# Editing a minibinder against a Secretin/TonB short N-terminal domain-containing protein

The target, from a plant metagenome: MRLHDALQQYSEITGRSVLYDARQVAGLYSAPVQGVLDPDEALRKLISLSGLSPHFSGADAFMLKARPRGSGELSPLVAQAFHAQVQSRVTQALCDEPALEARTYHLTLLFTVGPERRIEGLRVHAQGRPELEAPVHARLDGLPIGMTAPTDLPQPLTLQLSGQDERVRQECAP

The starting 64-residue minibinder: PPPERYVRLRLPEETMRRVVRIAAREPGLRVRREDGYYIFWFDDPRRTAEDLQEFLRRAEDELA

Predicted structure:
């Protein structure tokens, strides 16, 4: 299975949102995942042939290219903070969107965070729910992230976002 | 606090202890442990996640 499709299914099944570089995932394939595995183990297995490493921030996950000599140029702290900020800002912007109130959605978002620290080039896909794409786009287009993208972070990014995600529950609660 | 005012990190415990020690030296920087991760923010509400990103960059340099 193509890795992009496998990550979308993973996010839909587990309810865990996953953020990754779209170009690094393009053209890669998932490893087979069989049996009942915990979500962390399932993700590690799924990406095991890809050269990517998973990083977890609470319930969320993001992936960076593993380097043989470690990250020499990309700071793990800065990258982790940036990914968490992106996921948090996106989640907050969607909290009170009426079309998403049921929390039964899954979104695939493709975007860049530009030099003005805003979402640019946004494309939205809501599999099976195309009526969600316009309202989500309106909420997220130009959304301020509040952080500069690390210079070594490849973009554009893909965010597989589930309405069942723990971050959604935490950040959208009163 | 609003997302623009804090950062959440989950790192190996050894690394987190080092980052927390570095944070203890930063004036006005607060740290709270929550369910296996740490939340960082500044007391001054005018300092944002961008200021936290700069702190983290310096901390990463110290850890290298």
């Amino acid at each position: 299975m193509r890795l992009h499709d496998a990550l979308q299914q993973y996010s839909e099944i587990t309810g865990r949102s996953v953020l990754y570089d779209a170009r690094q995932v393009a053209g890669l394939y998932s490893a087979p995942v069989q049996g009942v595995l915990d979500p962390d183990e399932a993700l590690r297995k799924l990406i095991s042939l890809s050269g990517l490493s998973p990083h977890f921030s609470g319930a969320d996950a993001f992936m960076l290219k593993a380097r043989p000599r470690g990250s020499g140029e990309l700071s793990p702290l800065v990258a982790q903070a940036f990914h968490a900020q992106v996921q948090s800002r996106v989640t907050q912007a969607l909290c009170d969107e009426p079309a998403l109130e049921a929390r039964t959605y899954h979104l695939t978002l493709l975007f860049t965070v530009g030099p003005e620290r805003r979402i640019e080039g946004l494309r939205v896909h809501a599999q099976g729910r195309p009526e969600l794409e316009a309202p989500v786009h309106a909420r997220l287009d130009g959304l301020p992230i509040g952080m500069t993208a690390p210079t070594d972070l490849p973009q554009p990014l893909t965010l597989q976002l589930s309405g069942q995600d723990e971050r959604v529950r935490q950040e959208c609660a009163p | 606090p609003p997302p623009e005012r804090y950062v959440r990190l989950r790192l190996p415990e050894e690394t987190m202890r080092r980052v927390v020690r570095i944070a203890a030296r930063e004036p006005g920087l607060r740290v709270r442990r929550e369910d296996g991760y740490y939340i960082f923010w500044f007391d001054d509400p005018r300092r944002t996640a961008e200021d936290l990103q700069e702190f983290l960059r310096r901390a990463e340099d110290e850890l290298a």

The target site spans a helix around Leu77 to Ser88, loops bearing Gly58 and Pro144 to Pro150, strand residues Arg117 and Arg118, and a helix carrying Arg167. All structures and binding outcomes here are model predictions, not measurements. Each variant is made from, and compared with, the best design so far.

## E60R

Binder Glu60, in helix 2, has no assignable contacts, because the starting design has no reliable pose. Reversing its charge ranks worse. The variant also lacks a pose, so contacts offer no explanation.

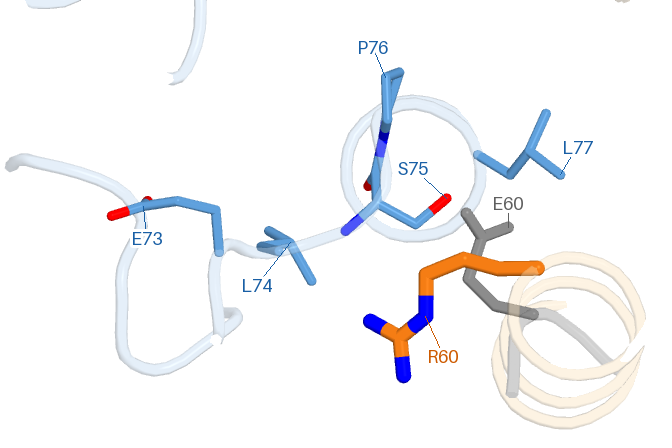
E60R near target Ser75, Pro76 and Leu77, with the old side chain gray, the new one orange and target residues blue. Only one of the repeated predictions is pictured each time, with dashes for its possible hydrogen bonds; a bond that most other predictions lack is treated as absent in the text.

## P1M+Q53Y

Neither binder Pro1, at the N-terminus, nor Gln53, in helix 2, has known contacts yet. The pair is predicted to boost binding and is kept. Tyr53 packs against target Val78 and Met147 and hydrogen-bonds to the Thr148 backbone, while Met1 finds no stable partner. Tyrosine's ring and hydroxyl plausibly suit this greasy patch with a polar rim, though neither edit is tested alone.

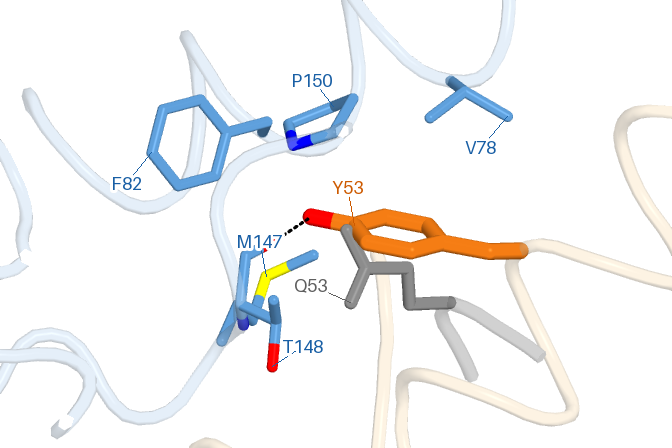
Q53Y with target Val78, Met147 and Thr148.

## L11G

Binder Leu11, in a loop, rests on target Leu77. With glycine there, the design is less likely to bind, by the model. The pose becomes uncertain, probably because glycine removes hydrophobic contact and loosens the loop.

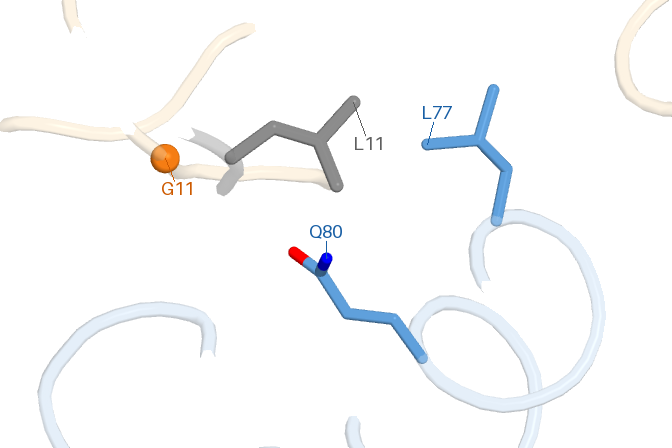
L11G beside target Leu77 and Gln80.

## L9V

Binder Leu9, in strand 1, lies against target Gln80 and Ala81. Valine underperforms in silico. No reliable pose remains, suggesting that the shorter side chain cannot reach the helix as well.

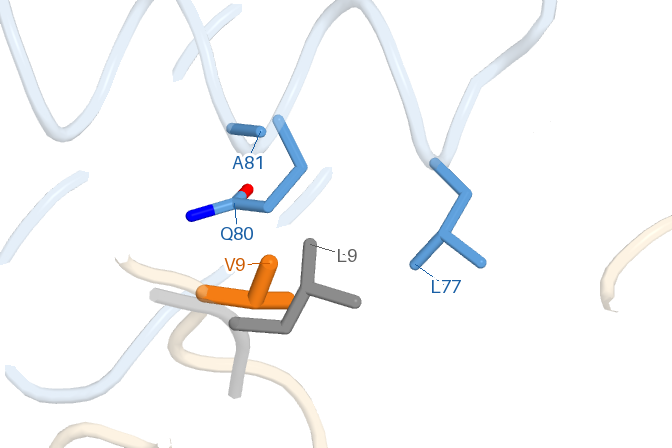
L9V with target Leu77, Gln80 and Ala81.

## P3T

Binder Pro3, in the N-terminal loop, touches target Arg89. Threonine is expected to enhance affinity and is carried forward. Thr3 hydrogen-bonds to target Arg117, while binder Glu4 gains a salt bridge to Arg89, packing on Met147 and a backbone-to-backbone hydrogen bond with Gly146. Removing proline's constraint may let the loop settle.

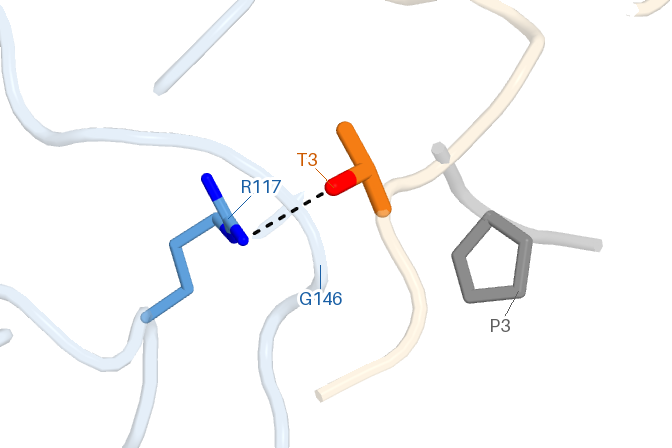
P3T near target Arg117 and Gly146, with the old binder laid onto the new pose.

## T3P+Y53E

Binder Thr3 bonds to target Arg117, and Tyr53 contacts target Val78, Met147 and Thr148. Replacing both ranks far worse, and the model cannot place the binder. Proline undoes the previous gain and glutamate puts charge on a hydrophobic patch, so both may contribute.

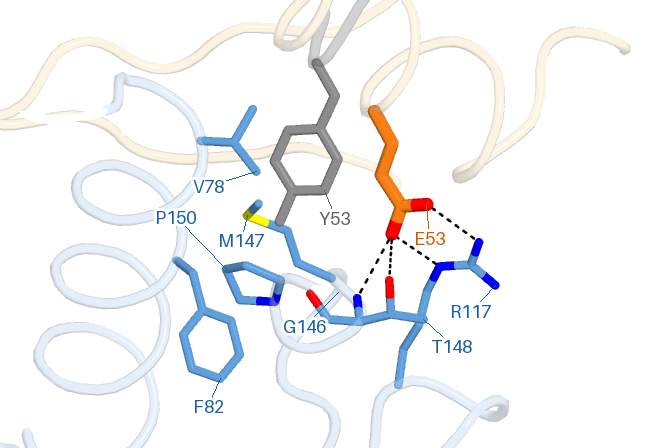
Y53E with target Val78, Met147 and Thr148.

## M1S

Binder Met1 now leans on target Arg118 and Pro144. The serine variant outperforms in silico and becomes the best design so far. Ser1 keeps the Arg118 contact and hydrogen-bonds to the target's Glu116 backbone. A small polar residue seems to suit this charged edge.

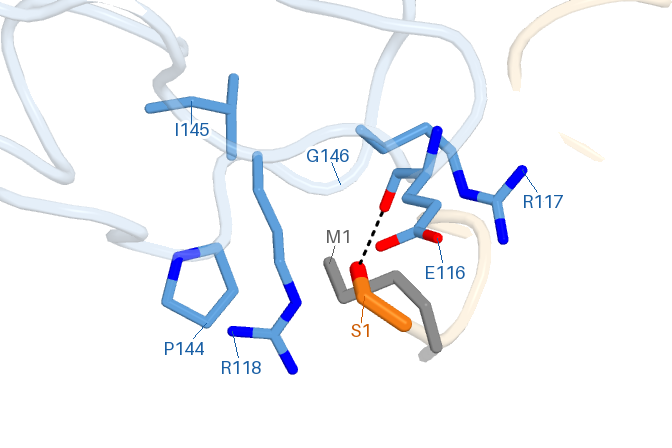
M1S with target Glu116, Arg118 and Pro144.

## Y53W+A59E

In helix 2, binder Tyr53 covers target Val78 and Met147 and bonds to Thr148, while Ala59 only grazes target Leu77. Together the edits are predicted to diminish binding sharply, leaving no dependable pose. Tryptophan is bulkier and lacks the hydroxyl, and glutamate brings charge near a leucine; either could be responsible.

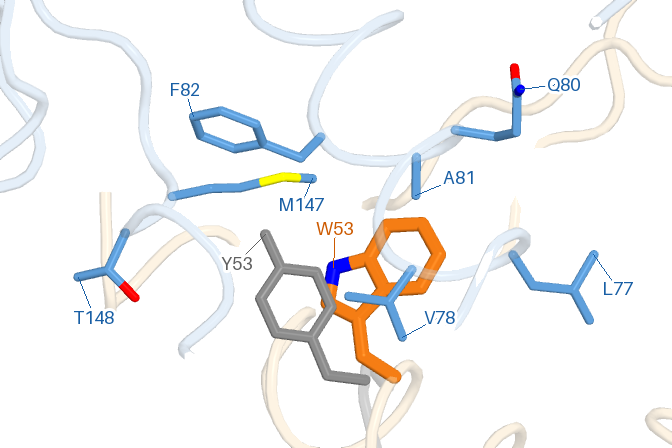
Y53W near target Val78, Met147 and Thr148, with the variant laid onto the earlier pose.

## V7N

Binder Val7, in strand 1, packs against target Ala81 and Met147. With asparagine, the design is much less likely to bind, by the model. The pose is lost, presumably because an amide suits neither these nonpolar neighbors nor a strand as well as valine does.

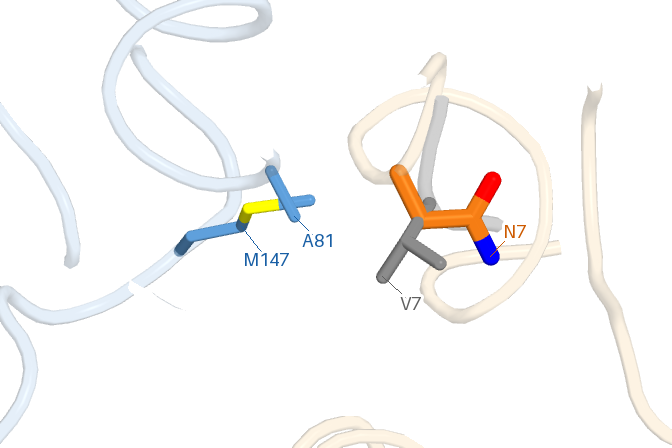
V7N near target Ala81 and Met147, with the variant laid onto the earlier pose.

## R10Q

Binder Arg10, in a loop, hydrogen-bonds through its backbone to target Ser57 and sits near the like-charged target Arg167. Glutamine ranks worse. Gln10 touches target Gly58, but the Ser57 bond disappears. A small loop shift may cost more than relieving the repulsion gains.

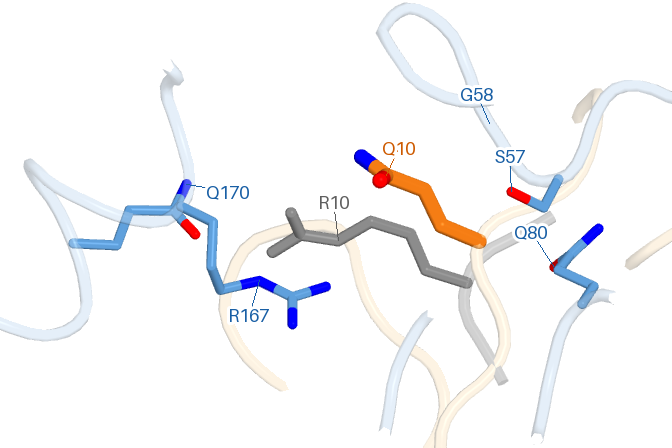
R10Q with target Ser57, Gly58 and Arg167.

## E4I+Y37W+R57Q

Binder Glu4 pairs with target Arg89 and contacts Gly146 and Met147. Binder Tyr37, in strand 3, skims target Ala84, Arg167 and Glu171, and binder Arg57, in helix 2, rests on target Val78. The combination is expected to enhance affinity, and all three edits stay.

Ile4 gives up the salt bridge but keeps the Gly146 and Met147 contacts and adds target Gln85. Trp37 packs against Ala84 and Arg167, while Gln57 only brushes target Ser75 and Val78. Elsewhere, binder Tyr53 reaches target Pro150, the Arg10 backbone bonds to target Gln80, and binder Arg8 approaches target Arg167. Fuller packing may explain the gain, but no single edit can claim it.

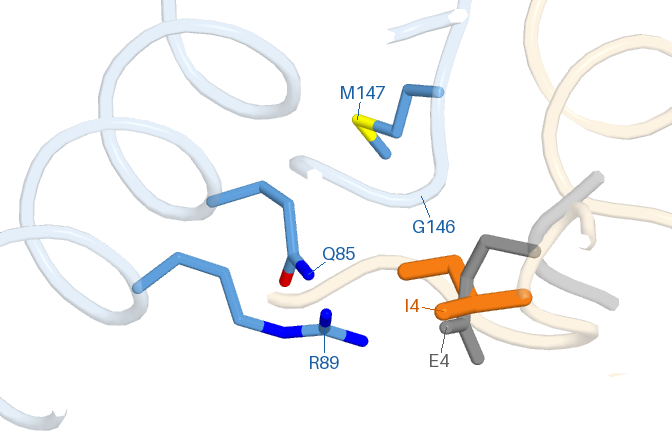
E4I with target Gln85, Arg89, Gly146 and Met147.

## S1M+W37Y

Binder Ser1 now bonds through its backbone to target Arg117 and touches Arg118, while Trp37 lies on target Ala84 and Arg167. Reverting both underperforms badly in silico. No reliable pose survives, perhaps because the terminus and the strand lose their hold together.

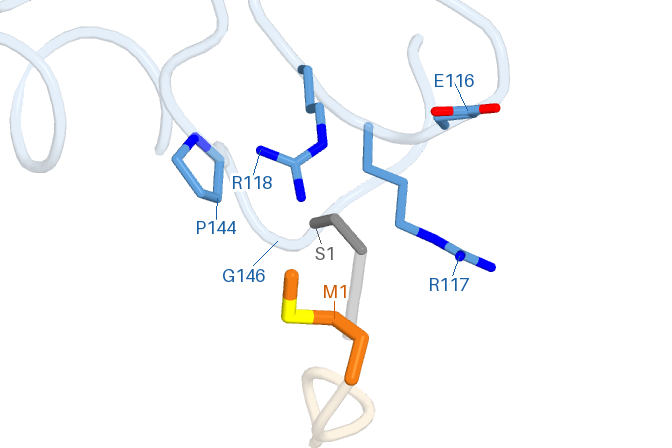
S1M near target Arg117 and Arg118, with the variant laid onto the earlier pose.

## S1M

Here only binder Ser1, the partner of target Arg117 and Arg118, changes. Methionine is predicted to diminish binding. Met1 moves to target Pro144 and Gly146, giving up both arginines. Since a pose survives and the loss is smaller, W37Y probably added to the previous variant's decline.

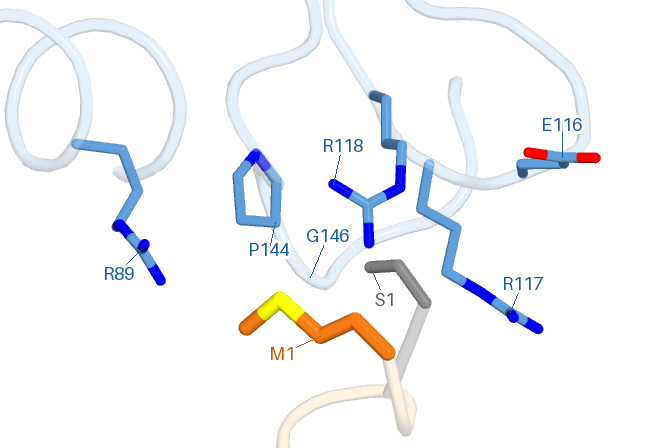
S1M with target Arg117, Arg118, Pro144 and Gly146.

## P2M

Binder Pro2 makes only glancing contact with target Arg117 and Gly146. Methionine ranks far worse. Met2 just reaches target Arg89 and binder Trp37 gains target Ser57, but Ser1 loses both arginines and Thr3 stops packing on Arg117. Proline's stiffness likely holds its neighbors in place.

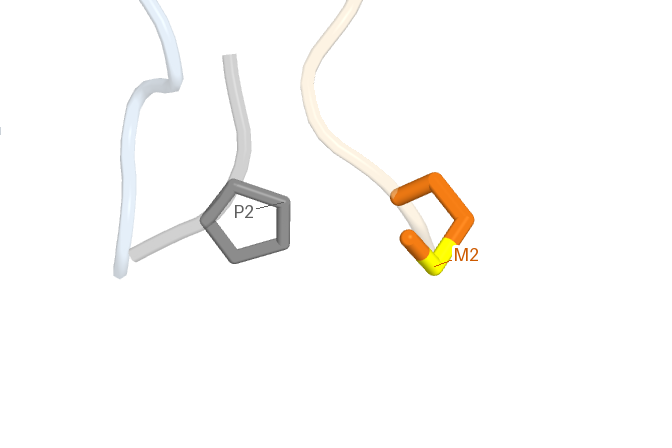
P2M, with the old binder laid onto the new pose and no target residue close enough to draw.

## S1M+L9V

Binder Ser1 engages target Arg117 and Arg118, and Leu9 spans target Gln80 and Ala81. Changing both is expected to reduce affinity greatly. Met1 shifts to target Arg89 and Pro144, and Val9 retains only Ala81. Binder Ile4 loses target Gln85 and Met147, and Leu11 loses Gln80. The drop exceeds that of S1M alone, again suggesting that leucine's reach matters.

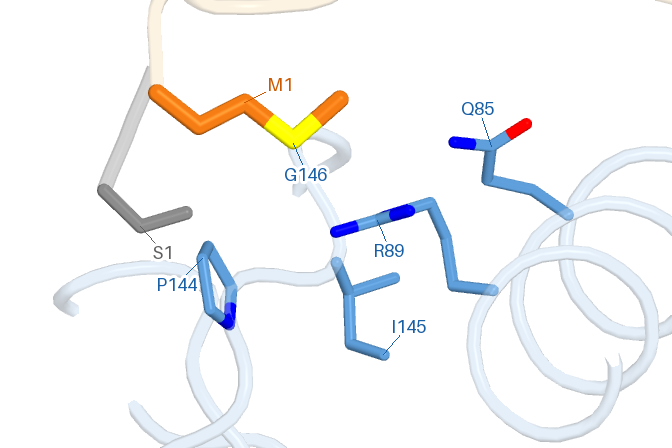
S1M near target Arg89 and Pro144, with the old binder laid onto the new pose.

## S1M+P2M+Y6S

Binder Ser1 holds target Arg117 and Arg118, Pro2 grazes Arg117 and Gly146, and loop residue Tyr6 brushes target Gln85 and Met147. This variant is far less likely to bind, by the model. Met1 hardly reaches target Glu116, Met2 settles on Arg89 and Pro144, and Ser6 has no stable partner. Both methionine edits already rank worse alone, so the effect of Y6S is unclear.

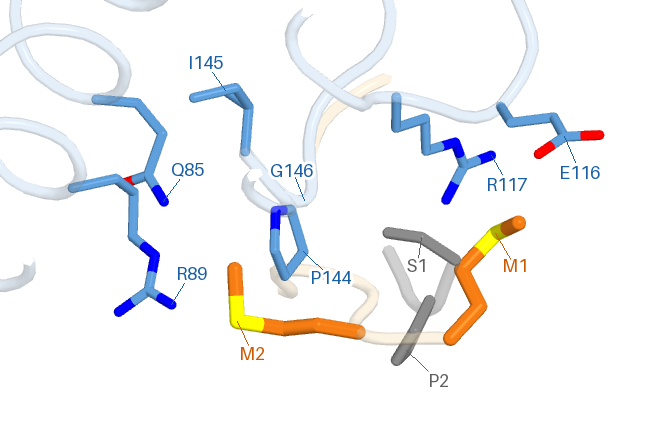
S1M and P2M with target Arg89, Glu116, Arg117 and Pro144.

## E60R

Binder Glu60 now packs along target Ser75, Pro76 and Leu77, hydrogen-bonding to Ser75 and the Leu77 backbone. Arginine is predicted to diminish binding severely, and the pose dissolves. Glutamate probably caps the start of the target helix, where exposed backbone NH groups welcome a negative acceptor, a role arginine cannot fill.

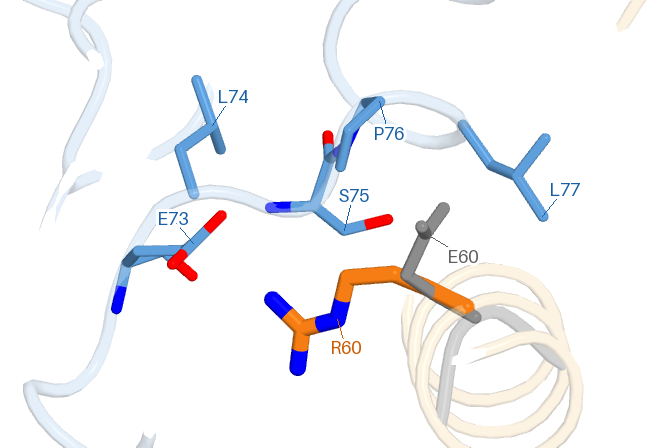
E60R near target Ser75, Pro76 and Leu77, with the variant laid onto the earlier pose.

## The resulting design

The best design overall comes from E4I+Y37W+R57Q and also carries Ser1, Thr3 and Tyr53. It ranks far better than the start, with a confidently predicted interface.

Its sequence: SPTIRYVRLRLPEETMRRVVRIAAREPGLRVRREDGWYIFWFDDPRRTAEDLYEFLQRAEDELA

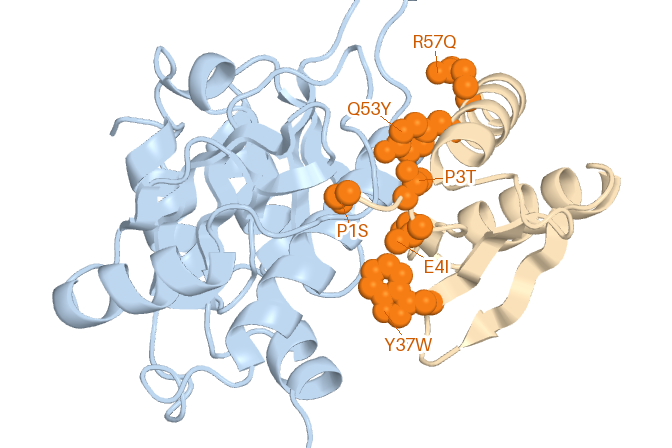
The final complex, with the target pale blue, the binder pale orange and side chains that differ from the start as orange spheres.

## What this target wants

The predictions favor nonpolar cover over target Leu77, Val78, Ala81 and Met147. Binder Val7, Leu9, Leu11 and Tyr53 supply it, with Tyr53 also bonding to the Thr148 backbone. Ile4, Ala49 and Leu56 extend this surface, though they are not tested individually. A large aromatic at binder position 37 appears to suit target Ala84 and Arg167.

At the edges, the model prefers polar partners: small Ser1 and Thr3, flanking a rigid Pro2, at target Arg117 and Arg118, and acidic Glu60 at the helix start by target Ser75. Binder Glu50, never edited, adds a salt bridge to Arg117 and hydrogen bonds to Thr148.

The predictions disfavor shortening binder Leu9 or Leu11, an amide at position 7 or 10, methionine at 1 or 2, proline at 3 and arginine at 60. Glutamate and tryptophan at 53 also look risky, although each is seen only alongside another edit.